Nanobody replacements against a bacterial DUF2914 domain-containing protein

The target is a DUF2914 domain-containing protein from bacteria, and the sequence used here may be one domain of it.

Target sequence: MRVEEIGEAVEVIALFHSGRLSPLKFRWRENVYRVMRIQGGWTTDEGLTRYHHFAVVAEGPDVYELSYNERGHDWRIEKVSLVG

The binder is a nanobody, and its residues are numbered sequentially along the chain.

Starting binder sequence: EVQLVESGGGLVQAGGSLGLSCSASGLIFSLSSLGWYRQAPGKQREFVARIDRDGSTIYADTVKGRFTISRDNAKNTVYLQMNSLKPEDTAVYYCSSITPRLDRYWGQGTLVTVSS

The predicted pose of the binder on its target:
């Protein structure tokens, strides 16, 4: 397993339902990734800004960490964990 | 300028076998991860198998024990040997690569039809 730190902006289609935010798809480097499972979620705070983090599995075995900036309403891909 | 070209698709009876190939150009093959995905009519694309640069492999549960992925770095080619084929294996099979920089590329696909 290799973990690569990325830190790039991404486009995300997400669902807010029953008080929960869930990413459904993201576009990164001209590829669309369909979220098949959310492995985990957590929040961090930086000053007055809260970030929502999601460890997601798309169509393959790799795990992607996405973050949502609650103040700016923008998404980033923070890490990719490459299985193998 | 990266190109992935699949071949070997066709019609096969249930219980049969078929081998797919994917030739790659425009990337450093030996440093890339190679894989296979498939998409059945009316369904979303799904993962089948991946082989990493060190030769380690990962398979979807639905194909484990029946499919084998392999690579030949000298020929810039990845293979998928499919045994004990079932009608639910009918799909367009796509080759995919992930470079060391984490760029992903796709082939155009090859159709596999498994008849009963």

Every structure and every outcome below is computed by a structure prediction model; none has been checked by experiment.

Here is the call for I58E + R104Q: binding is predicted to be down, and by a wide margin. In the starting design, which is the first baseline, the binder's Ile58 in CDR2 rests against the target's Pro61 and Val83. The binder's Arg104 in CDR3 sits against the target's Asn31 and bonds to it through its backbone. The model finds no reliable placement for either new residue. A charged glutamate probably suits the greasy surface at Pro61 and Val83 poorly, but the two replacements came together, so the blame can't be divided. The baseline stays as it was.

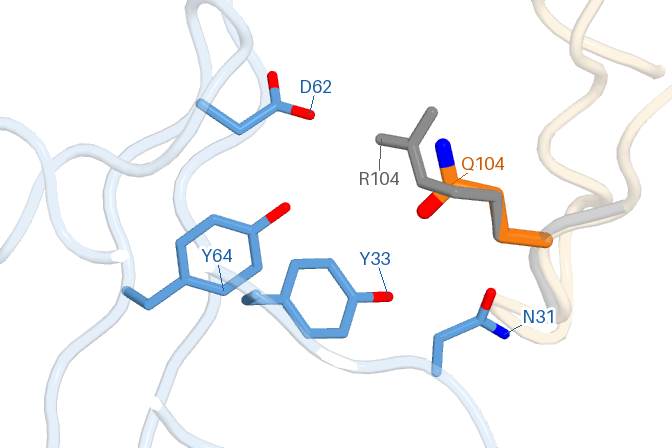
Close-up of R104Q, laid onto the earlier design's pose, with the old side chain in gray, the new one in orange and the target's Asn31, Tyr33, Asp62 and Tyr64 in blue. The close-ups each come from a single predicted structure, whose polar contacts are dashed; the discussion ignores those that don't recur across predictions.

Versus the baseline, the R101D variant is probably a much weaker binder. Arg101 is in CDR3, and its backbone hydrogen-bonds to the target's Arg29. With aspartate there, the model is no longer sure how the residue sits. The contacts don't explain the drop: the bond lost is a backbone one, and a negative charge near the target's arginine might have been expected to help. The replacement is dropped.

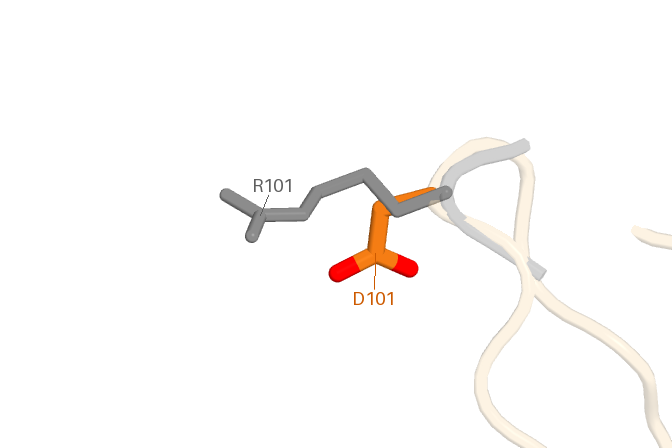
Close-up of R101D, laid onto the earlier design's pose, with no target residue close enough to be drawn.

The predicted affinity of the D103F + R104Y variant, set against the baseline, comes out far behind. Both positions are in CDR3. In the baseline, the binder's Asp103 forms a salt bridge with the target's Arg29, while Arg104 holds the target's Asn31 as described above. Neither aromatic newcomer is placed with confidence. Phenylalanine carries no charge, so it can't replace the salt bridge, which may be part of the trouble; the share due to tyrosine is unknown. The baseline is unchanged.

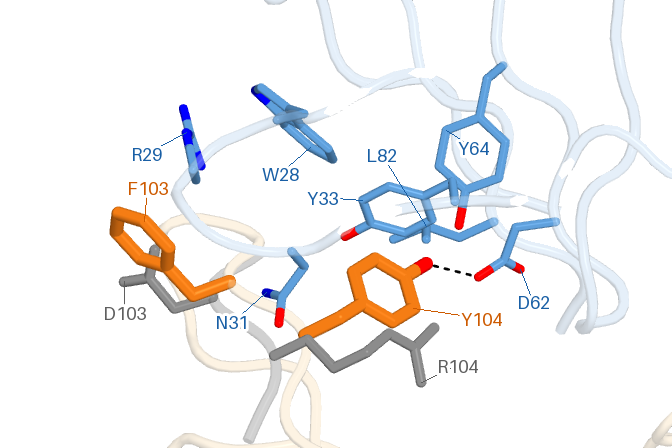
Close-up of D103F and R104Y, with the target's Trp28, Arg29, Asn31, Tyr33, Asp62, Tyr64 and Leu82.

Were the binder to take on D52W, the expected result would be an improvement in binding. Asp52, in CDR2, touches only the target's Gly84. Tryptophan reaches the target's Arg2 and Leu82 as well as Gly84. Other binder residues shift too: Gln44 now meets the target's Met36, Ile58 meets Gly84 and Trp106 meets Glu59, while Leu102 loses Val80 and Leu82. A likely reason for the gain is that a large aromatic side chain covers more of this partly greasy patch than a small charged one. D52W is carried forward, and this design becomes the new baseline.

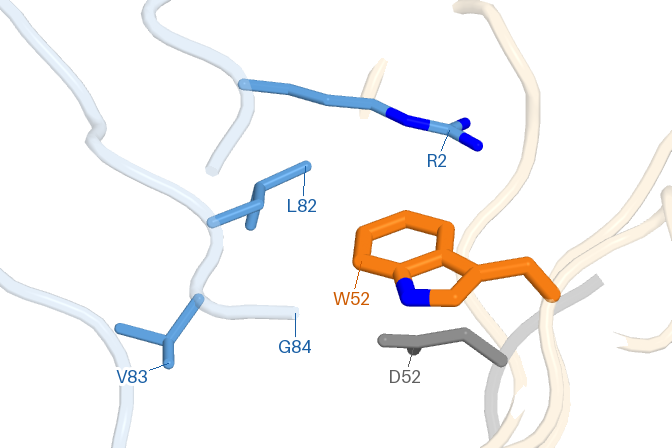
Close-up of D52W, with the target's Arg2, Leu82, Val83 and Gly84.

Here is the call for D103G + R104N: binding is predicted to be far down. In the new baseline, the binder's Asp103 still pairs with the target's Arg29. Arg104 keeps its backbone bond to the target's Asn31 and now also forms a salt bridge with the target's Asp62. Neither replacement can carry a charge, so both salt bridges would be lost, which probably hurts. The model gives no trustworthy position for either new residue, and the pair can't be separated. The baseline stands.

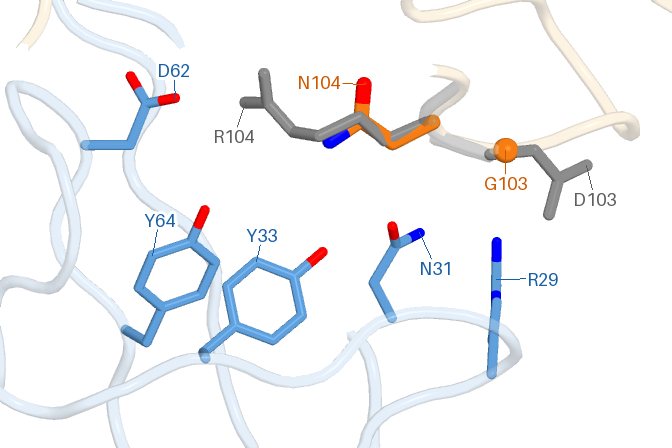
Close-up of D103G and R104N, laid onto the earlier design's pose, with the target's Arg29, Asn31, Tyr33, Asp62 and Tyr64.

Versus the baseline, the R101D variant is probably the weaker binder by a large margin. This is the same replacement as before, now made beside Trp52. Arg101 again offers its backbone to the target's Arg29, and Asp101 again has no dependable placement. The new tryptophan in CDR2 doesn't make aspartate acceptable here, and the contacts still give no clear reason. Arg101 is kept.

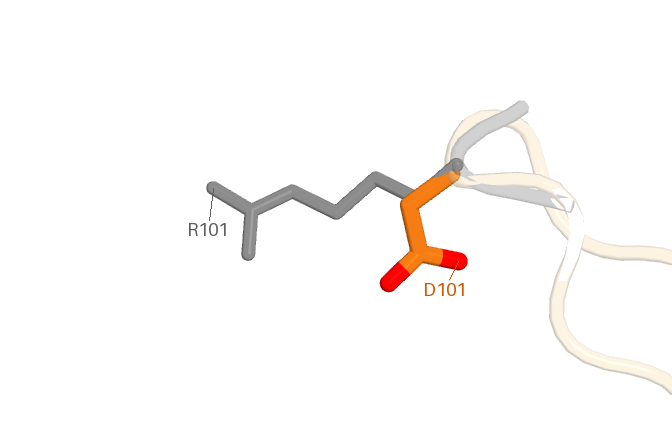
Close-up of R101D in the design carrying Trp52, laid onto the earlier design's pose, with no target residue close enough to be drawn.

The predicted affinity of the D103L variant, set against the baseline, comes out far behind. This candidate changes position 103 alone. The binder's Asp103 pairs with the target's Arg29, whereas Leu103 makes only slight contact with it. Elsewhere, the binder's Ile58 loses the target's Val83, and Trp106 loses Glu59. The simplest inference is that leucine, having no charge, can't answer the target's arginine. The aspartate stays.

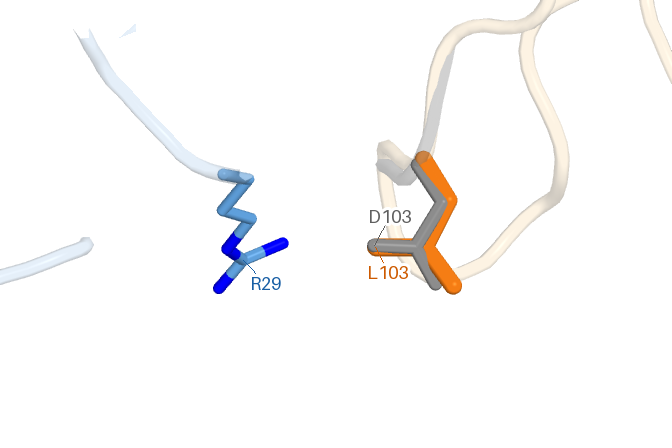
Close-up of D103L, with the target's Arg29.

Were the binder to take on R101L, the expected result would be a large loss of binding. The backbone bond from position 101 to the target's Arg29 survives. What goes missing is in the framework: the binder's Tyr37 no longer touches the target's Glu59, and Phe47 loses its backbone bond to Glu59 and its contact with Gly60. Keeping the local bond is evidently not enough, though the contacts don't show how a change at 101 disturbs the framework. The baseline stays.

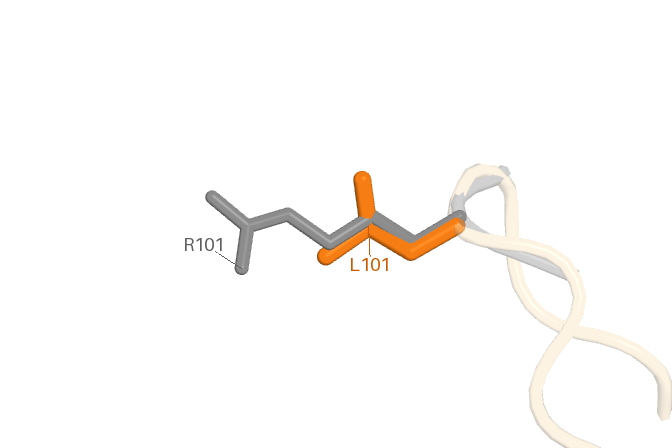
Close-up of R101L, with no target residue close enough to be drawn.

Here is the call for R50Y + W52V: binding is predicted to be down, again by a wide margin. Both residues are in CDR2. The binder's Arg50 forms a salt bridge with the target's Asp62, and its side chain also bonds to the backbone of Val83. Tyr50 rests against the target's Pro61 instead. Val52 touches Val83 and Gly84 but gives up Arg2 and Leu82. Some contacts appear nearby, including a hydrogen bond from the binder's Gln44 to the target's Arg34, yet they don't make up the difference. Losing the positive charge opposite Asp62 is a plausible cause, but the smaller side chain at 52 may matter as well. Neither replacement is kept.

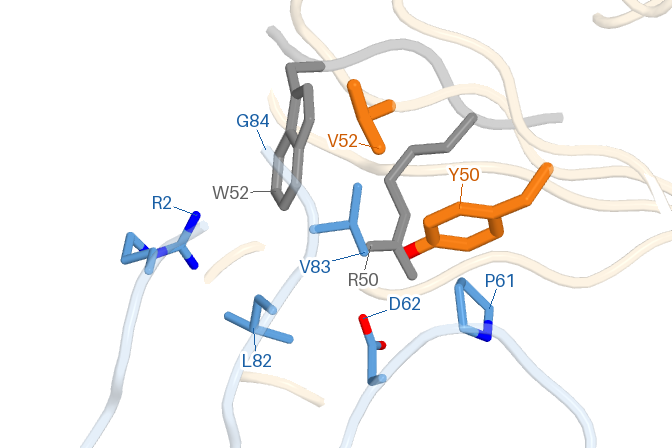
Close-up of R50Y and W52V, with the target's Arg2, Pro61, Asp62, Leu82, Val83 and Gly84.

Versus the baseline, the R50P + R104F variant is probably a far weaker binder. The binder's Arg50 in CDR2 and Arg104 in CDR3 both form salt bridges with the target's Asp62. Proline and phenylalanine are uncharged, so this candidate leaves that aspartate without either partner, a likely reason for the fall. Neither new residue has a pose worth reading, and the two effects can't be told apart. Both arginines remain.

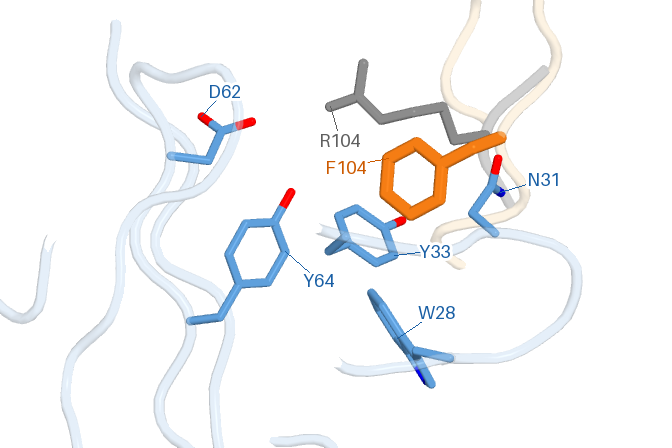
Close-up of R104F, laid onto the earlier design's pose, with the target's Trp28, Asn31, Tyr33, Asp62 and Tyr64.

The predicted affinity of the R50G + R101I variant, set against the baseline, comes out well behind. Glycine at 50 has no side chain with which to meet the target's Asp62 or the backbone of Val83, and that probably costs something. Isoleucine at 101 replaces the arginine whose backbone bonds to the target's Arg29. Both new residues are placed too uncertainly to interpret, and no single culprit can be named. The design goes on without them.

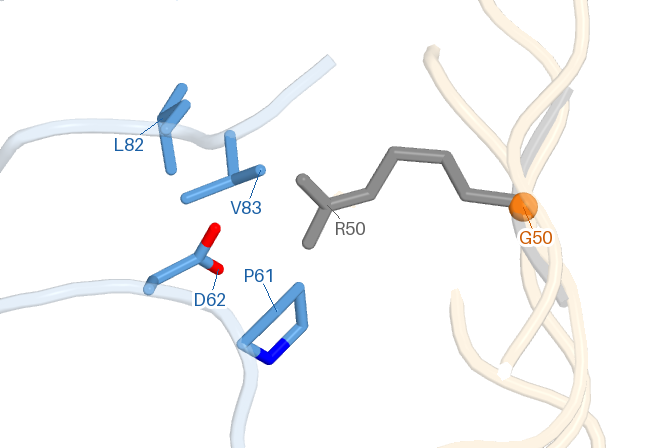
Close-up of R50G, laid onto the earlier design's pose, with the target's Pro61, Asp62, Leu82 and Val83.

Were the binder to take on I58T, the expected result would be a loss of binding, clear but less severe than a collapse. In the baseline, the binder's Ile58 rests against the target's Val83 and Gly84. Thr58 keeps Gly84 and loses Val83. Threonine is smaller and more polar than isoleucine, so it probably suits the greasy valine less well. The isoleucine stays.

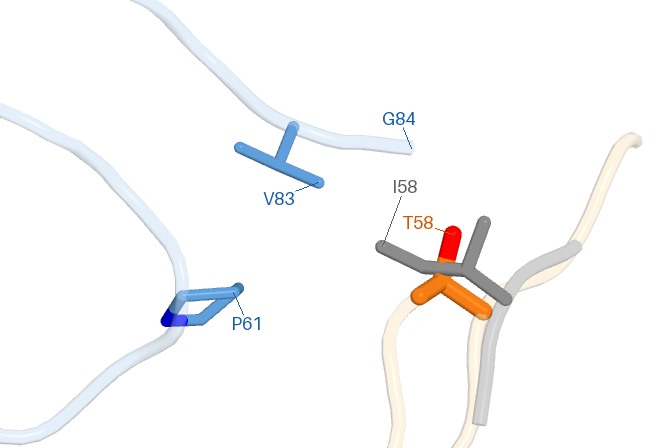
Close-up of I58T, with the target's Pro61, Val83 and Gly84.

Here is the call for R101T: binding is predicted to be far down. As with leucine, the backbone bond to the target's Arg29 is kept, and the losses fall in the framework: the binder's Tyr37 leaves the target's Glu59, and Phe47 gives up its backbone bond to Glu59 and its contact with Gly60. Leucine is greasy and threonine polar, yet the pattern is the same, so greasiness alone can't be the problem. The baseline keeps Arg101.

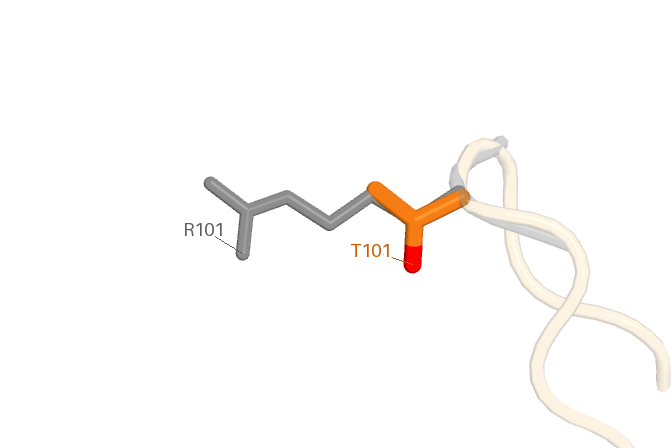
Close-up of R101T, with no target residue close enough to be drawn.

Versus the baseline, the L102G variant is probably much the weaker binder. Leu102, in CDR3, lies against the target's Glu4 in the current baseline, and in the starting design it also met Trp28, Val80 and Leu82. Gly102 has no settled position in the model. Glycine lacks a side chain to fill this space, which is the likely reason for the drop. Leucine is retained.

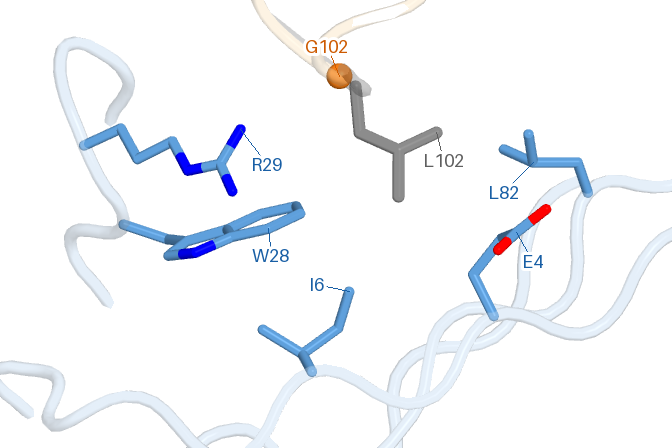
Close-up of L102G, laid onto the earlier design's pose, with the target's Glu4, Ile6, Trp28, Arg29 and Leu82.

The predicted affinity of the R101Y variant, set against the baseline, comes out far behind. Tyrosine brings a large aromatic ring to the position whose backbone bonds to the target's Arg29, and the model can't place it with any assurance. Size doesn't rescue the site, and the contacts offer no further explanation. The baseline holds.

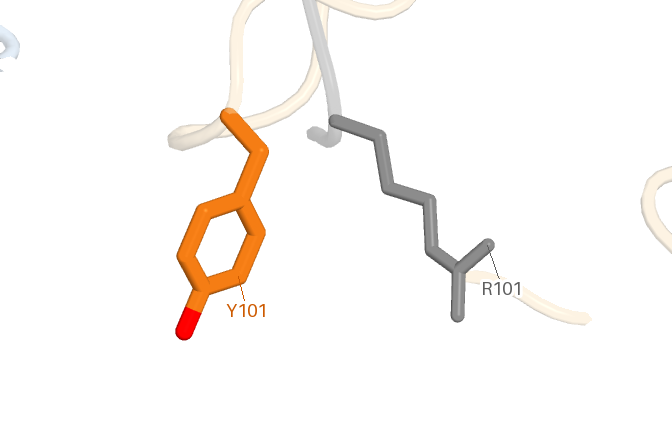
Close-up of R101Y, with no target residue close enough to be drawn.

Were the binder to take on S33T + I98L, the expected result would be an improvement in binding. Position 33, in CDR1, has no steady contact with the target before or after. The binder's Ile98, in CDR3, only grazes the target's Asp62 and Leu82, and Leu98 only grazes Leu82. The visible gain is elsewhere: the binder's Leu102 now rests against the target's Val80. Both replacements are conservative, and the contacts don't say which one helps, or why. They are carried forward together, and the baseline now has Thr33, Trp52 and Leu98.

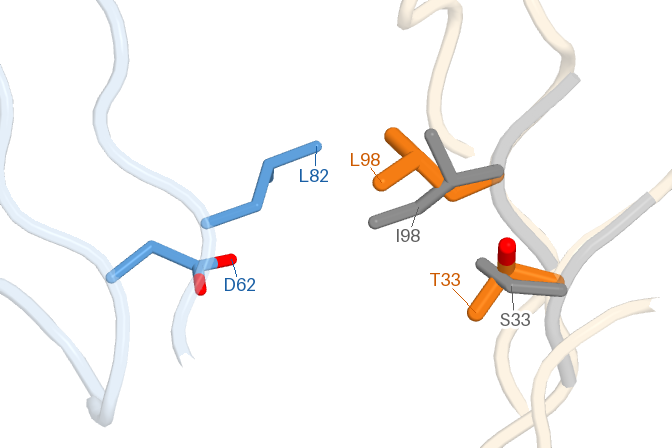
Close-up of S33T and I98L, with the target's Asp62 and Leu82.

Here is the call for R101D, made now on the updated baseline: binding is predicted to be down by a wide margin. This time the backbone bond to the target's Arg29 remains. The replacement even removes a like charge, since the binder's Arg101 lies close to the target's arginine. Still, the binder's Tyr37 and Trp106 lose the target's Glu59, and Leu102 loses Val80. Easing that repulsion evidently doesn't pay for the change, and the contacts don't reveal what Arg101 contributes. It stays.

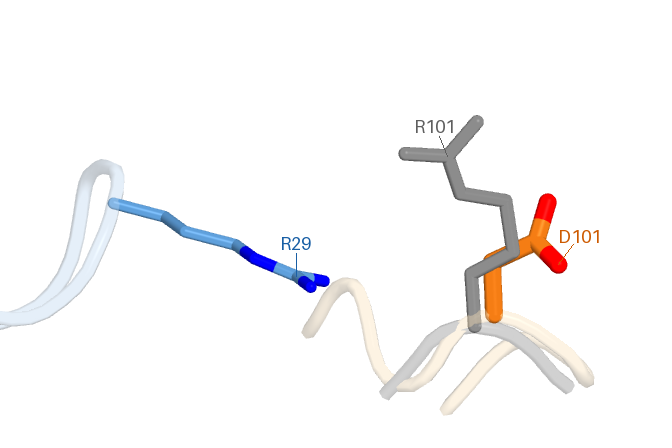
Close-up of R101D in the design carrying Thr33, Trp52 and Leu98, with the target's Arg29.

The best design overall is therefore the starting nanobody with D52W, S33T and I98L, and it is predicted to bind better than the start.

Final binder sequence: EVQLVESGGGLVQAGGSLGLSCSASGLIFSLSTLGWYRQAPGKQREFVARIWRDGSTIYADTVKGRFTISRDNAKNTVYLQMNSLKPEDTAVYYCSSLTPRLDRYWGQGTLVTVSS

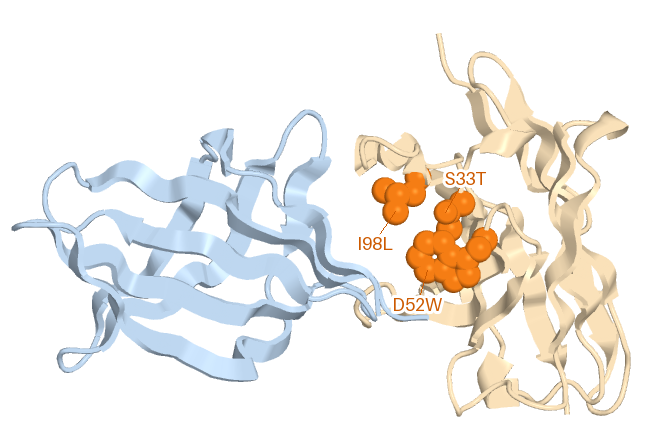
The whole final complex, with the target in pale blue, the binder in pale orange and the side chains that differ from the start as orange spheres.

What does this target want from a binder? Across its charged residues, the predictions favor opposite charges. An aspartate at binder position 103 answers the target's Arg29; leucine alone fails there, and phenylalanine and glycine fail in pairs. Arginines at 50 and 104 answer the target's Asp62. Every uncharged residue tried at either position falls far behind, but always alongside a second replacement, so that lesson is less certain.

Along the greasier stretch, the predictions favor side chains that fill space. Tryptophan at 52 improves on aspartate and, in the final design, sits against the target's Leu82 and Gly84. Valine there did poorly, though only together with a change at 50. Isoleucine at 58 suits the target's Val83 and Gly84; threonine is weaker, and glutamate failed in a pair. Leucine at 102 meets the target's Glu4, Trp28 and Val80, and glycine is a poor substitute.

Position 101 calls for caution. Aspartate, leucine, threonine and tyrosine each cost a great deal when tried alone, and isoleucine failed in a pair. The predictions favor keeping arginine, even though it lies near the target's Arg29 and its visible bond comes from the backbone. The reason remains open.

The framework residues Tyr37, Gln44, Arg45, Phe47 and Trp106 also touch the target, mostly around Glu59, Gly60 and Pro61. None of them was varied, so their preferences are untested, but several weaker candidates lost contacts there. The predictions favor leaving that edge undisturbed, avoiding uncharged residues opposite the target's Arg29 and Asp62, and avoiding small or polar ones against its greasy surface.